The starting design is an antibody Fv directed at a WYL domain-containing protein from Thermicanus. The structures and binding effects described here all come from computation rather than measurement.

Target: MRVLLRKALSQQRPIEVIYLDEKGLLTQRVIQVYHFDETHLFGYCFLRREPRTFRLDRILAMTETGKKRSKKIPV

Starting design: VH: QVQLVQSGAEVKKPGSSVKVSCKASGYTFTGLVIHWVRQAPGQGLEWMGWIVINTGTTQYNEKFKGRVTITADKSTSTAYMELSSLRSEDTAVYYCARFGSLTFYWGQGTTVTVSS VL: DIQMTQSPSSLSASVGDRVTITCKASQNIDDELAWYQQKPGKAPKSLISSASTLQSGVPSRFSGSGSGTDFTLTISSLQPEDFATYFCQQLGTGATTFGQGTKVEIK

Binder residues are marked HC (heavy chain) or LC (light chain), and unmarked residues are the target's. Numbering is sequential along each chain.

The Fv sits mainly on the target's β-strands. In CDR-H1, HC Thr30 and HC Gly31 hydrogen-bond to the stretch containing His35 and Phe36, while HC Trp50 in CDR-H2 lies against Tyr34, Phe42 and Pro51. CDR-H3 covers the area around His35, Asp37 and His40. CDR-L3 makes backbone hydrogen bonds to Pro51 and Thr53, and in CDR-L1, LC Asp30 and LC Asp31 form salt bridges with Arg58 and Arg55, respectively. Each trial is compared with its parent, the best design up to that point.

## Trial 1: HC 102 and LC 92

HC Leu102→Phe with LC Gly92→Asp is predicted to destabilize the complex severely. In the parent, HC Leu102 rests on His40 and Thr53, and LC Gly92 shares a backbone hydrogen bond with Thr53. The variant cannot be placed reliably. Both replacements add bulk near Thr53, so crowding is possible, but neither is tested alone.

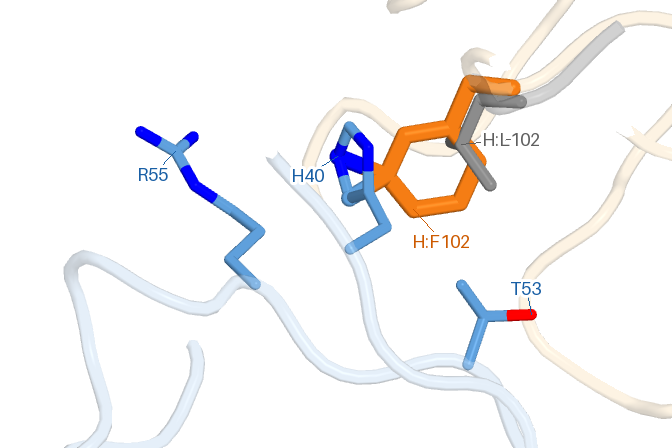
HC Leu102→Phe near His40, Thr53 and Arg55, with the old side chain gray, the new one orange and target residues blue. Only one of the repeated predictions is pictured each time, with dashes for its possible hydrogen bonds; the text follows the consensus of the predictions, so the two can differ.

## Trial 2: HC 100

HC Gly100→Glu is predicted to stabilize the complex, and the variant becomes the parent. The glycine in CDR-H3 only grazes His35 and Asp37, whereas glutamate reaches His35 with a hydrogen bond. That bond apparently outweighs the cost of bringing a carboxylate close to the negatively charged Asp37.

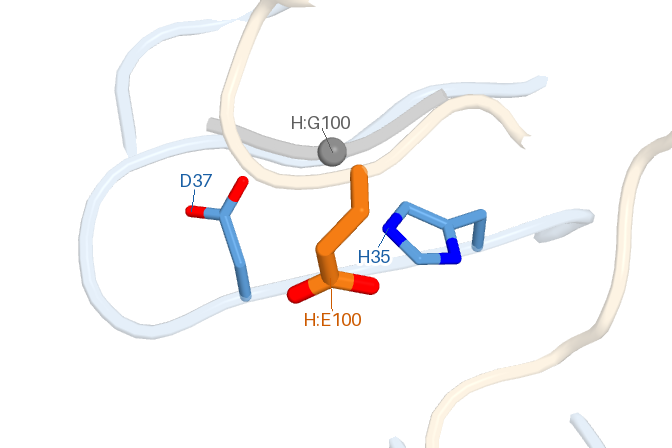
HC Gly100→Glu beside His35 and Asp37.

## Trial 3: HC 102, LC 91 and LC 94

Together, HC Leu102→Val, LC Leu91→Asn and LC Gly94→Leu are predicted to destabilize the complex. The Fv adopts a different pose, giving up the CDR-L3 backbone bonds to Thr53 and Pro51. HC Val102 now meets Phe46, and LC Leu94 lies against Ile18, Leu26, Thr27 and Gln28, with a backbone bond to Leu26. These new contacts seem a poor trade for the original ones.

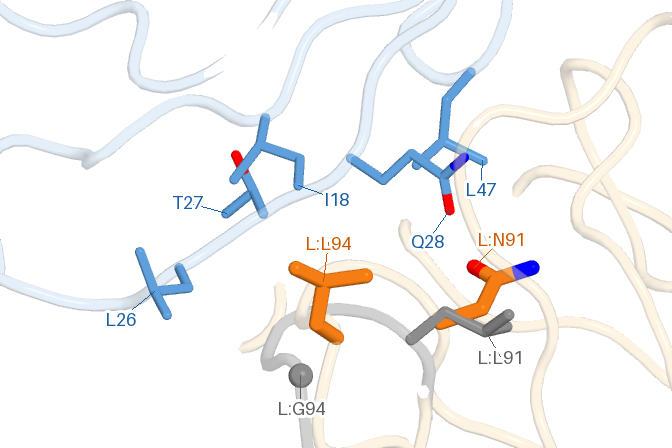
LC Gly94→Leu and LC Leu91→Asn with Ile18, Leu26, Thr27, Gln28 and Leu47, the old binder overlaid on the new pose.

## Trial 4: HC 58, HC 100 and LC 30

The prediction for HC Thr58→Lys, HC Glu100→Gln and LC Asp30→Ser is a less stable complex. HC Gln100 does not keep the hydrogen bond to His35, and LC Ser30 loses the salt bridge with Arg58. The lysine adds only a glancing contact with Val75. Removing either carboxylate could account for the loss.

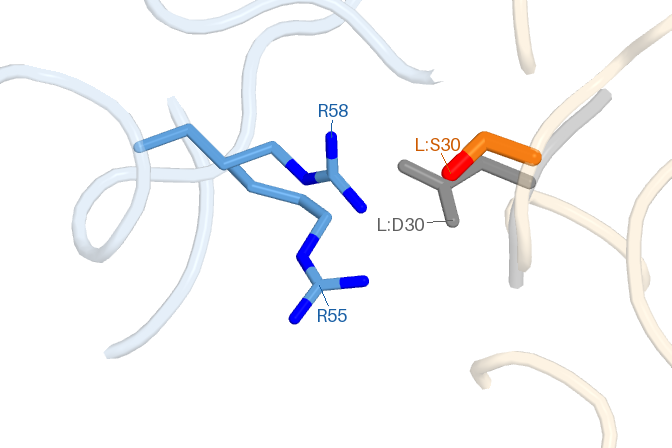
LC Asp30→Ser near Arg55 and Arg58.

## Trial 5: HC 55 and HC 101

HC Thr55→Arg and HC Ser101→Arg are jointly predicted to stabilize the complex, and both are carried forward. In CDR-H2, the threonine simply touches Gln12. The longer arginine hydrogen-bonds to Gln12 and the Val75 backbone while lying along Gln32 and Tyr34. HC Arg101 keeps the backbone bond to Asp37 and adds contact with that residue, where a positive charge may be welcome. HC Leu102 also regains contact with Thr53. How the gain divides between the arginines is unknown.

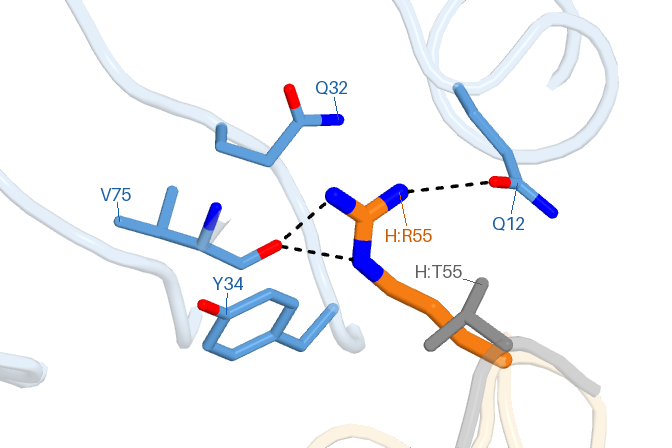
HC Thr55→Arg with Gln12, Gln32, Tyr34 and Val75.

## Trial 6: HC 31, HC 101 and LC 31

Combining HC Gly31→Asn, HC Arg101→Tyr and LC Asp31→Phe is predicted to destabilize the complex greatly. No dependable pose emerges. The parent's HC Gly31 bonds to His35 through its backbone, an approach that may leave little room for a side chain. The aromatic replacements also remove charges near Asp37 and Arg55, so several causes are plausible.

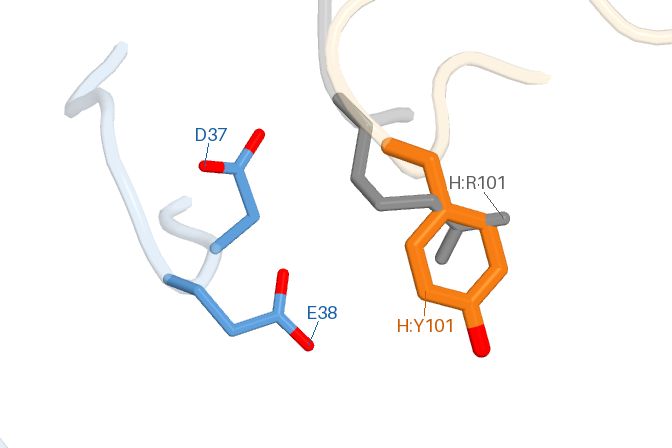
HC Arg101→Tyr near Asp37 and Glu38, the variant overlaid on the parent's pose.

## Trial 7: HC 31 and LC 93

HC Gly31→Asp with LC Thr93→Pro brings a large predicted destabilization. Again the binding mode is unresolved. Aspartate adds bulk and charge next to His35. LC Thr93 only skims Glu50, Pro51 and Arg52, but its neighbors both make backbone bonds to the target, and a rigid proline could pull them out of alignment.

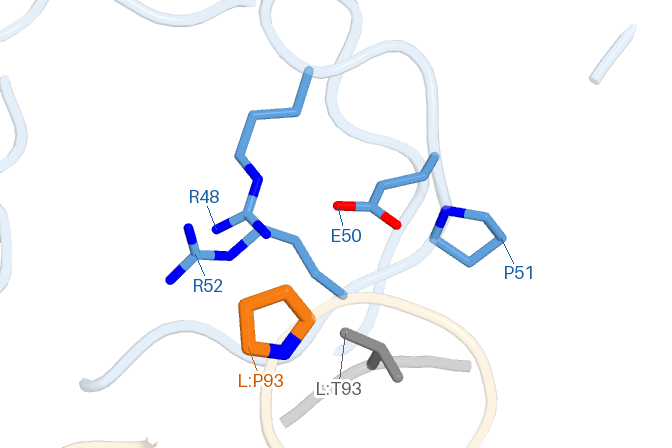
LC Thr93→Pro near Arg48, Glu50, Pro51 and Arg52, the variant overlaid on the parent's pose.

## Trial 8: HC 29, HC 54 and HC 99

With HC Phe29→Ile, HC Asn54→Ser and HC Phe99→Glu, the complex is predicted to be far less stable. The variant has no trustworthy placement. In the parent, HC Phe29 contacts Arg6, HC Asn54 brushes Gln12, and HC Phe99 sits against His35 and Phe42. Putting a charge on that aromatic patch is the most suspicious change, though it is not isolated.

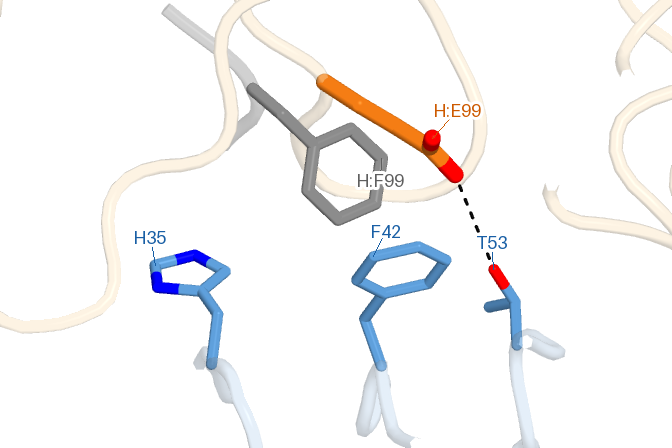
HC Phe99→Glu with His35, Phe42 and Thr53.

## Trial 9: HC 31, HC 99 and LC 30

HC Gly31→Asp, HC Phe99→Gly and LC Asp30→Leu are predicted to destabilize the complex sharply. The pose shifts, and none of the new residues holds a consistent contact. The backbone bond from HC Gly31, the ring contacts of HC Phe99 and the salt bridge to Arg58 all disappear. Even the unchanged HC Thr30 lets go of His35 and Phe36, suggesting that these anchors depend on one another.

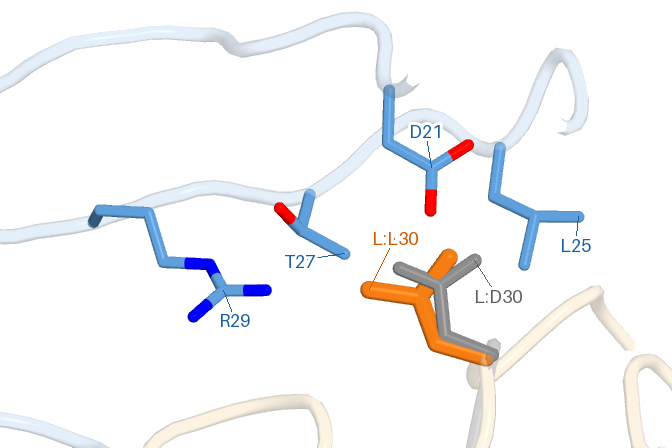
LC Asp30→Leu with Asp21, Leu25, Thr27 and Arg29, the old binder overlaid on the new pose.

## Trial 10: LC 31

On its own, LC Asp31→His is predicted to destabilize the complex. In this parent the aspartate makes only light contact with His40 and Arg55. Histidine lies against both and hydrogen-bonds to His40, so the contacts alone do not explain the result. A negative charge near Arg55 may be worth more than the closer fit.

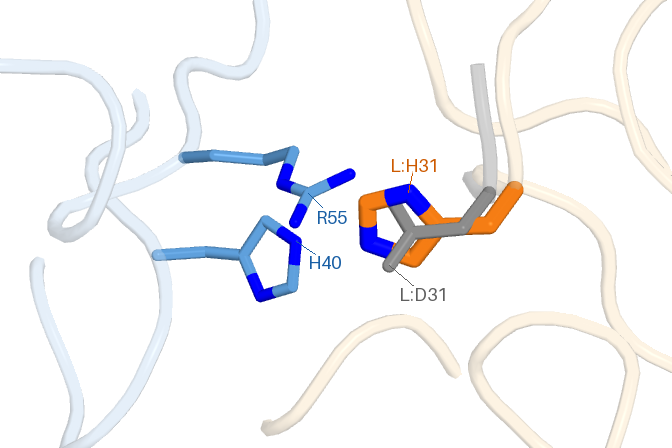
LC Asp31→His beside His40 and Arg55.

## Trial 11: HC 29

HC Phe29→Leu leaves predicted stability essentially unchanged, and the parent is retained. Leucine preserves the contact with the helix residue Arg6 and adds a backbone hydrogen bond to it. An aromatic ring therefore seems unnecessary at this CDR-H1 position.

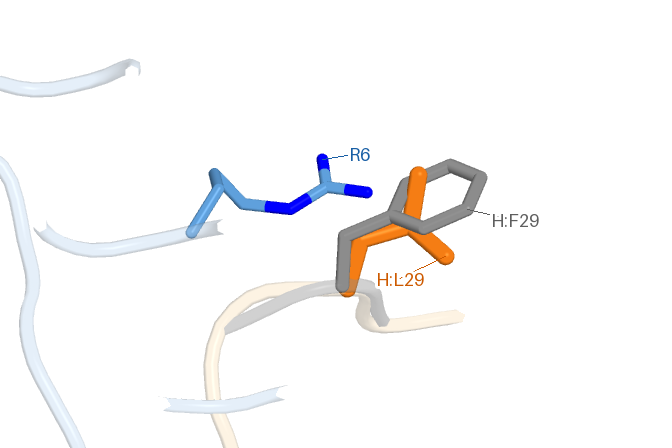
HC Phe29→Leu against Arg6.

## Trial 12: HC 102, LC 32 and LC 92

HC Leu102→Gly, LC Glu32→Phe and LC Gly92→Glu are predicted to stabilize the complex, giving a new parent. Where LC Glu32 contacts just Thr53, phenylalanine spreads across His40, Thr53, Phe54 and Arg55. HC Gly102 largely withdraws from His40 and Thr53, perhaps making room for that ring. LC Glu92 keeps the backbone bond to Thr53 and adds a salt bridge with Arg52.

Nearby, HC Phe99 leaves Phe42 and gains a backbone bond to His35, while HC Val33 picks up Tyr34. The benefit belongs to the combination. It also shows that LC 92 can accept an acidic side chain, at least in this setting.

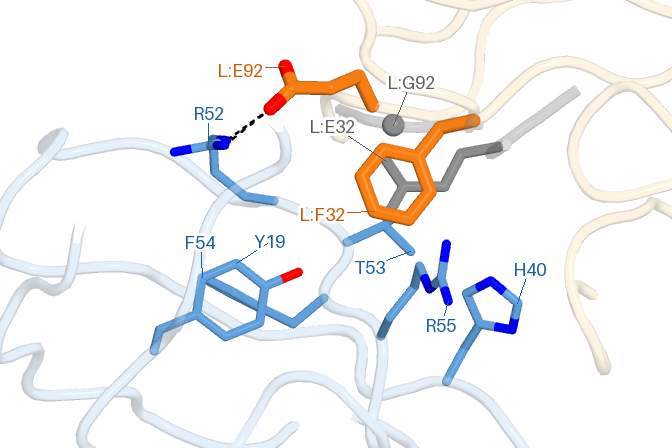
LC Glu32→Phe and LC Gly92→Glu with Tyr19, His40, Arg52, Thr53, Phe54 and Arg55.

## Trial 13: HC 31, LC 32 and LC 94

A much less stable complex is predicted for HC Gly31→Tyr, LC Phe32→Tyr and LC Gly94→Val. No convincing pose is found. Both glycines make backbone bonds in the parent, HC Gly31 to His35 and LC Gly94 to Pro51, and larger residues may obstruct them. The effect of the added hydroxyl at LC 32 cannot be separated out.

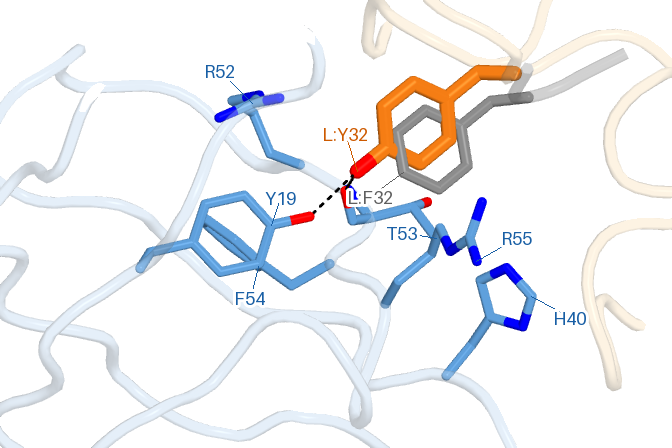
LC Phe32→Tyr with Tyr19, His40, Arg52, Thr53, Phe54 and Arg55.

## Trial 14: LC 91

LC Leu91→Tyr is predicted to be about neutral and is not adopted. Tyrosine keeps the backbone bond to Thr53 and adds contact with it, but HC Phe99 no longer lies against His35 or Thr53. Gains and losses appear to cancel.

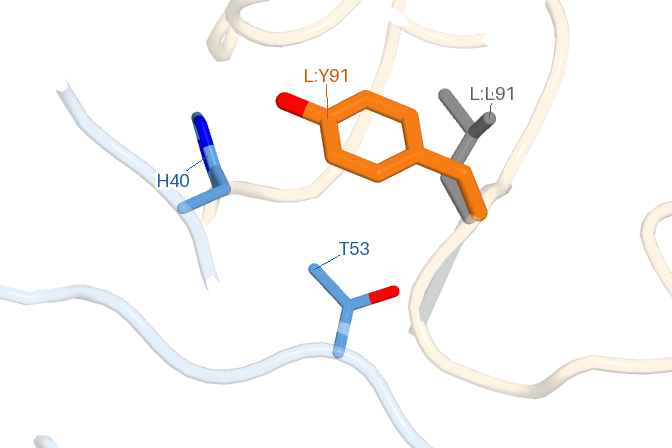
LC Leu91→Tyr near His40 and Thr53.

## Trial 15: HC 55 and HC 101

The pair HC Arg55→Phe and HC Arg101→Leu is predicted to destabilize the complex. Phenylalanine touches Leu9 and Gln12 but gives up the hydrogen bonds to Gln12 and Val75, along with the contacts on Gln32 and Tyr34. Leucine retains the backbone bond to Asp37 and extends to Glu38 and Thr39. Nonpolar contact seems an inadequate substitute for arginine at one or both of these largely polar sites.

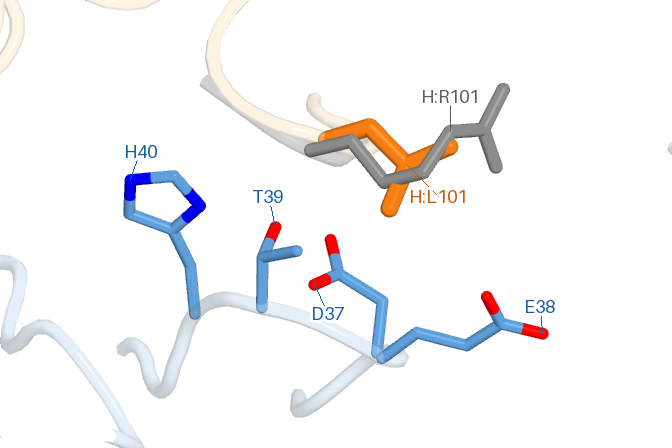
HC Arg101→Leu with Asp37, Glu38, Thr39 and His40.

## Trial 16: HC 30, HC 102 and LC 94

HC Thr30→Met, HC Gly102→His and LC Gly94→Glu are predicted to destabilize the complex heavily. The variant's position on the target is uncertain. Methionine lacks the hydroxyl with which HC Thr30 bonds to the Phe36 backbone. Histidine may crowd His40, and glutamate brings bulk to Pro51 and a like charge toward Glu50. Any of these could contribute.

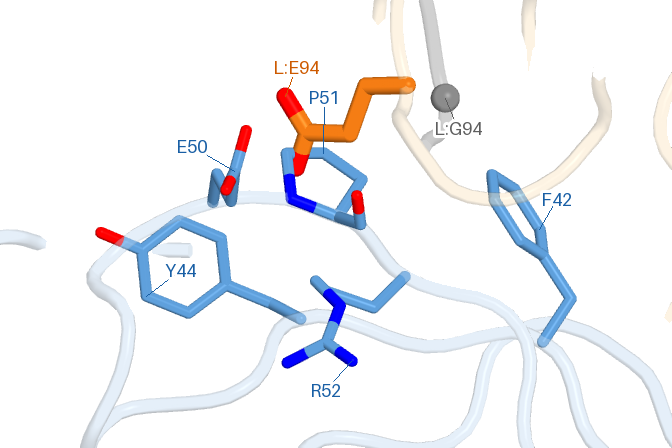
LC Gly94→Glu near Phe42, Tyr44, Glu50, Pro51 and Arg52, the variant overlaid on the parent's pose.

## Trial 17: HC 55, HC 101 and LC 32

For HC Arg55→Thr, HC Arg101→Ile and LC Phe32→Tyr, the predicted destabilization is large. Threonine retreats to a simple contact with Gln12, and isoleucine keeps the backbone bond to Asp37 but offers no countercharge. LC Tyr32 gains hydrogen bonds to Tyr19 and the Arg55 backbone while losing Phe54. Those bonds do not rescue a design missing both arginines, and whether the tyrosine itself helps or hurts remains open.

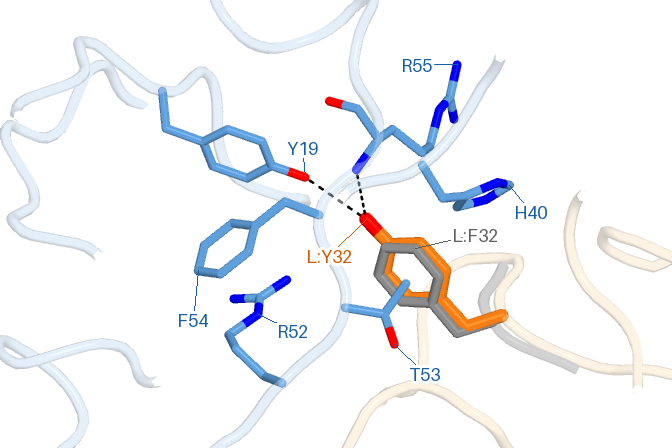
LC Phe32→Tyr among Tyr19, His40, Arg52, Thr53, Phe54 and Arg55.

## Trial 18: HC 100, HC 102 and LC 92

HC Glu100→Gly, HC Gly102→Leu and LC Glu92→Leu are predicted to destabilize the complex strongly. LC Leu92 keeps the backbone bond to Thr53 and touches Arg52, but cannot form the salt bridge. Contact with Asp37 recedes at both HC 100 and HC 101. HC Leu102 returns to His40, possibly competing with LC Phe32. Keeping that phenylalanine is evidently not enough to preserve the predicted gains.

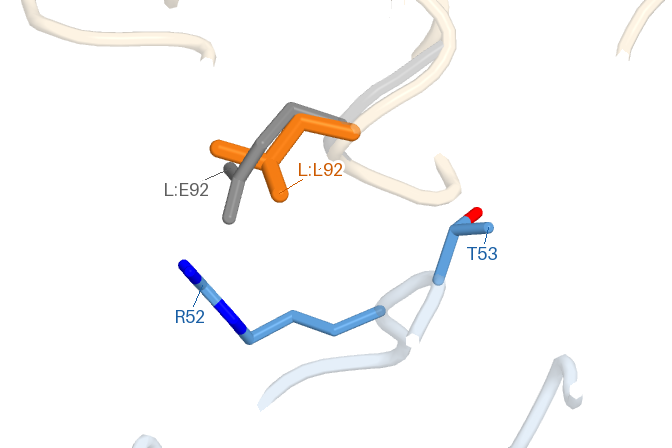
LC Glu92→Leu beside Arg52 and Thr53.

## The best design

The best design comes from trial 12 and is predicted to form a far more stable complex than the start, with a confidently modelled interface. It carries HC Thr55→Arg, HC Gly100→Glu, HC Ser101→Arg, HC Leu102→Gly, LC Glu32→Phe and LC Gly92→Glu.

Final design: VH: QVQLVQSGAEVKKPGSSVKVSCKASGYTFTGLVIHWVRQAPGQGLEWMGWIVINRGTTQYNEKFKGRVTITADKSTSTAYMELSSLRSEDTAVYYCARFERGTFYWGQGTTVTVSS VL: DIQMTQSPSSLSASVGDRVTITCKASQNIDDFLAWYQQKPGKAPKSLISSASTLQSGVPSRFSGSGSGTDFTLTISSLQPEDFATYFCQQLETGATTFGQGTKVEIK

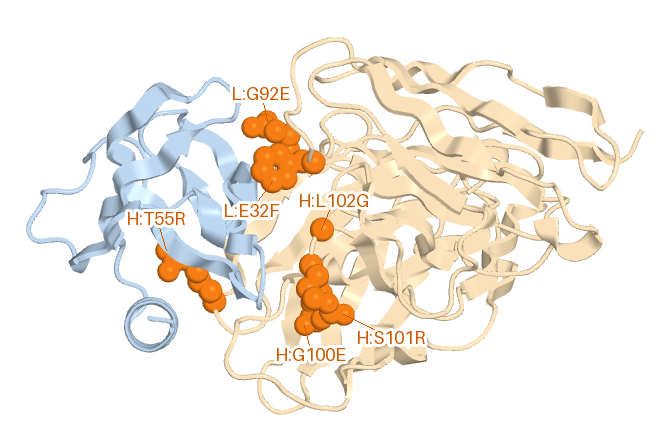
The whole final complex, with the target pale blue, the binder pale orange and side chains that differ from the start as orange spheres.

## What this target wants

The predictions favor preserving the backbone bonds from HC Thr30 and HC Gly31 to Phe36 and His35, and from CDR-L3 to Pro51 and Thr53. Every variant replacing HC Gly31 or LC Gly94 fares worse, although always alongside other replacements. HC Trp50, never varied, covers Tyr34, Phe42 and Pro51. Phenylalanine is favored at HC 99, against His35, and at LC 32, over His40 and Thr53 to Arg55, with glycine at HC 102.

Around this core, the predictions favor charged side chains: arginine at HC 55 for Gln12 and Val75, arginine at HC 101 for Asp37, and acids at LC 30, LC 31 and LC 92 for Arg58, Arg55 and Arg52. Glutamate at HC 100 is the only gain shown by a single replacement, though its His35 hydrogen bond is absent from the final model. HC 29 tolerates leucine and LC 91 tolerates tyrosine, without predicted benefit. The changes to avoid are adding bulk at the backbone-bonding glycines HC 31 and LC 94, removing the HC 99 ring, and trading these charges for neutral side chains, even when the replacement makes more contact.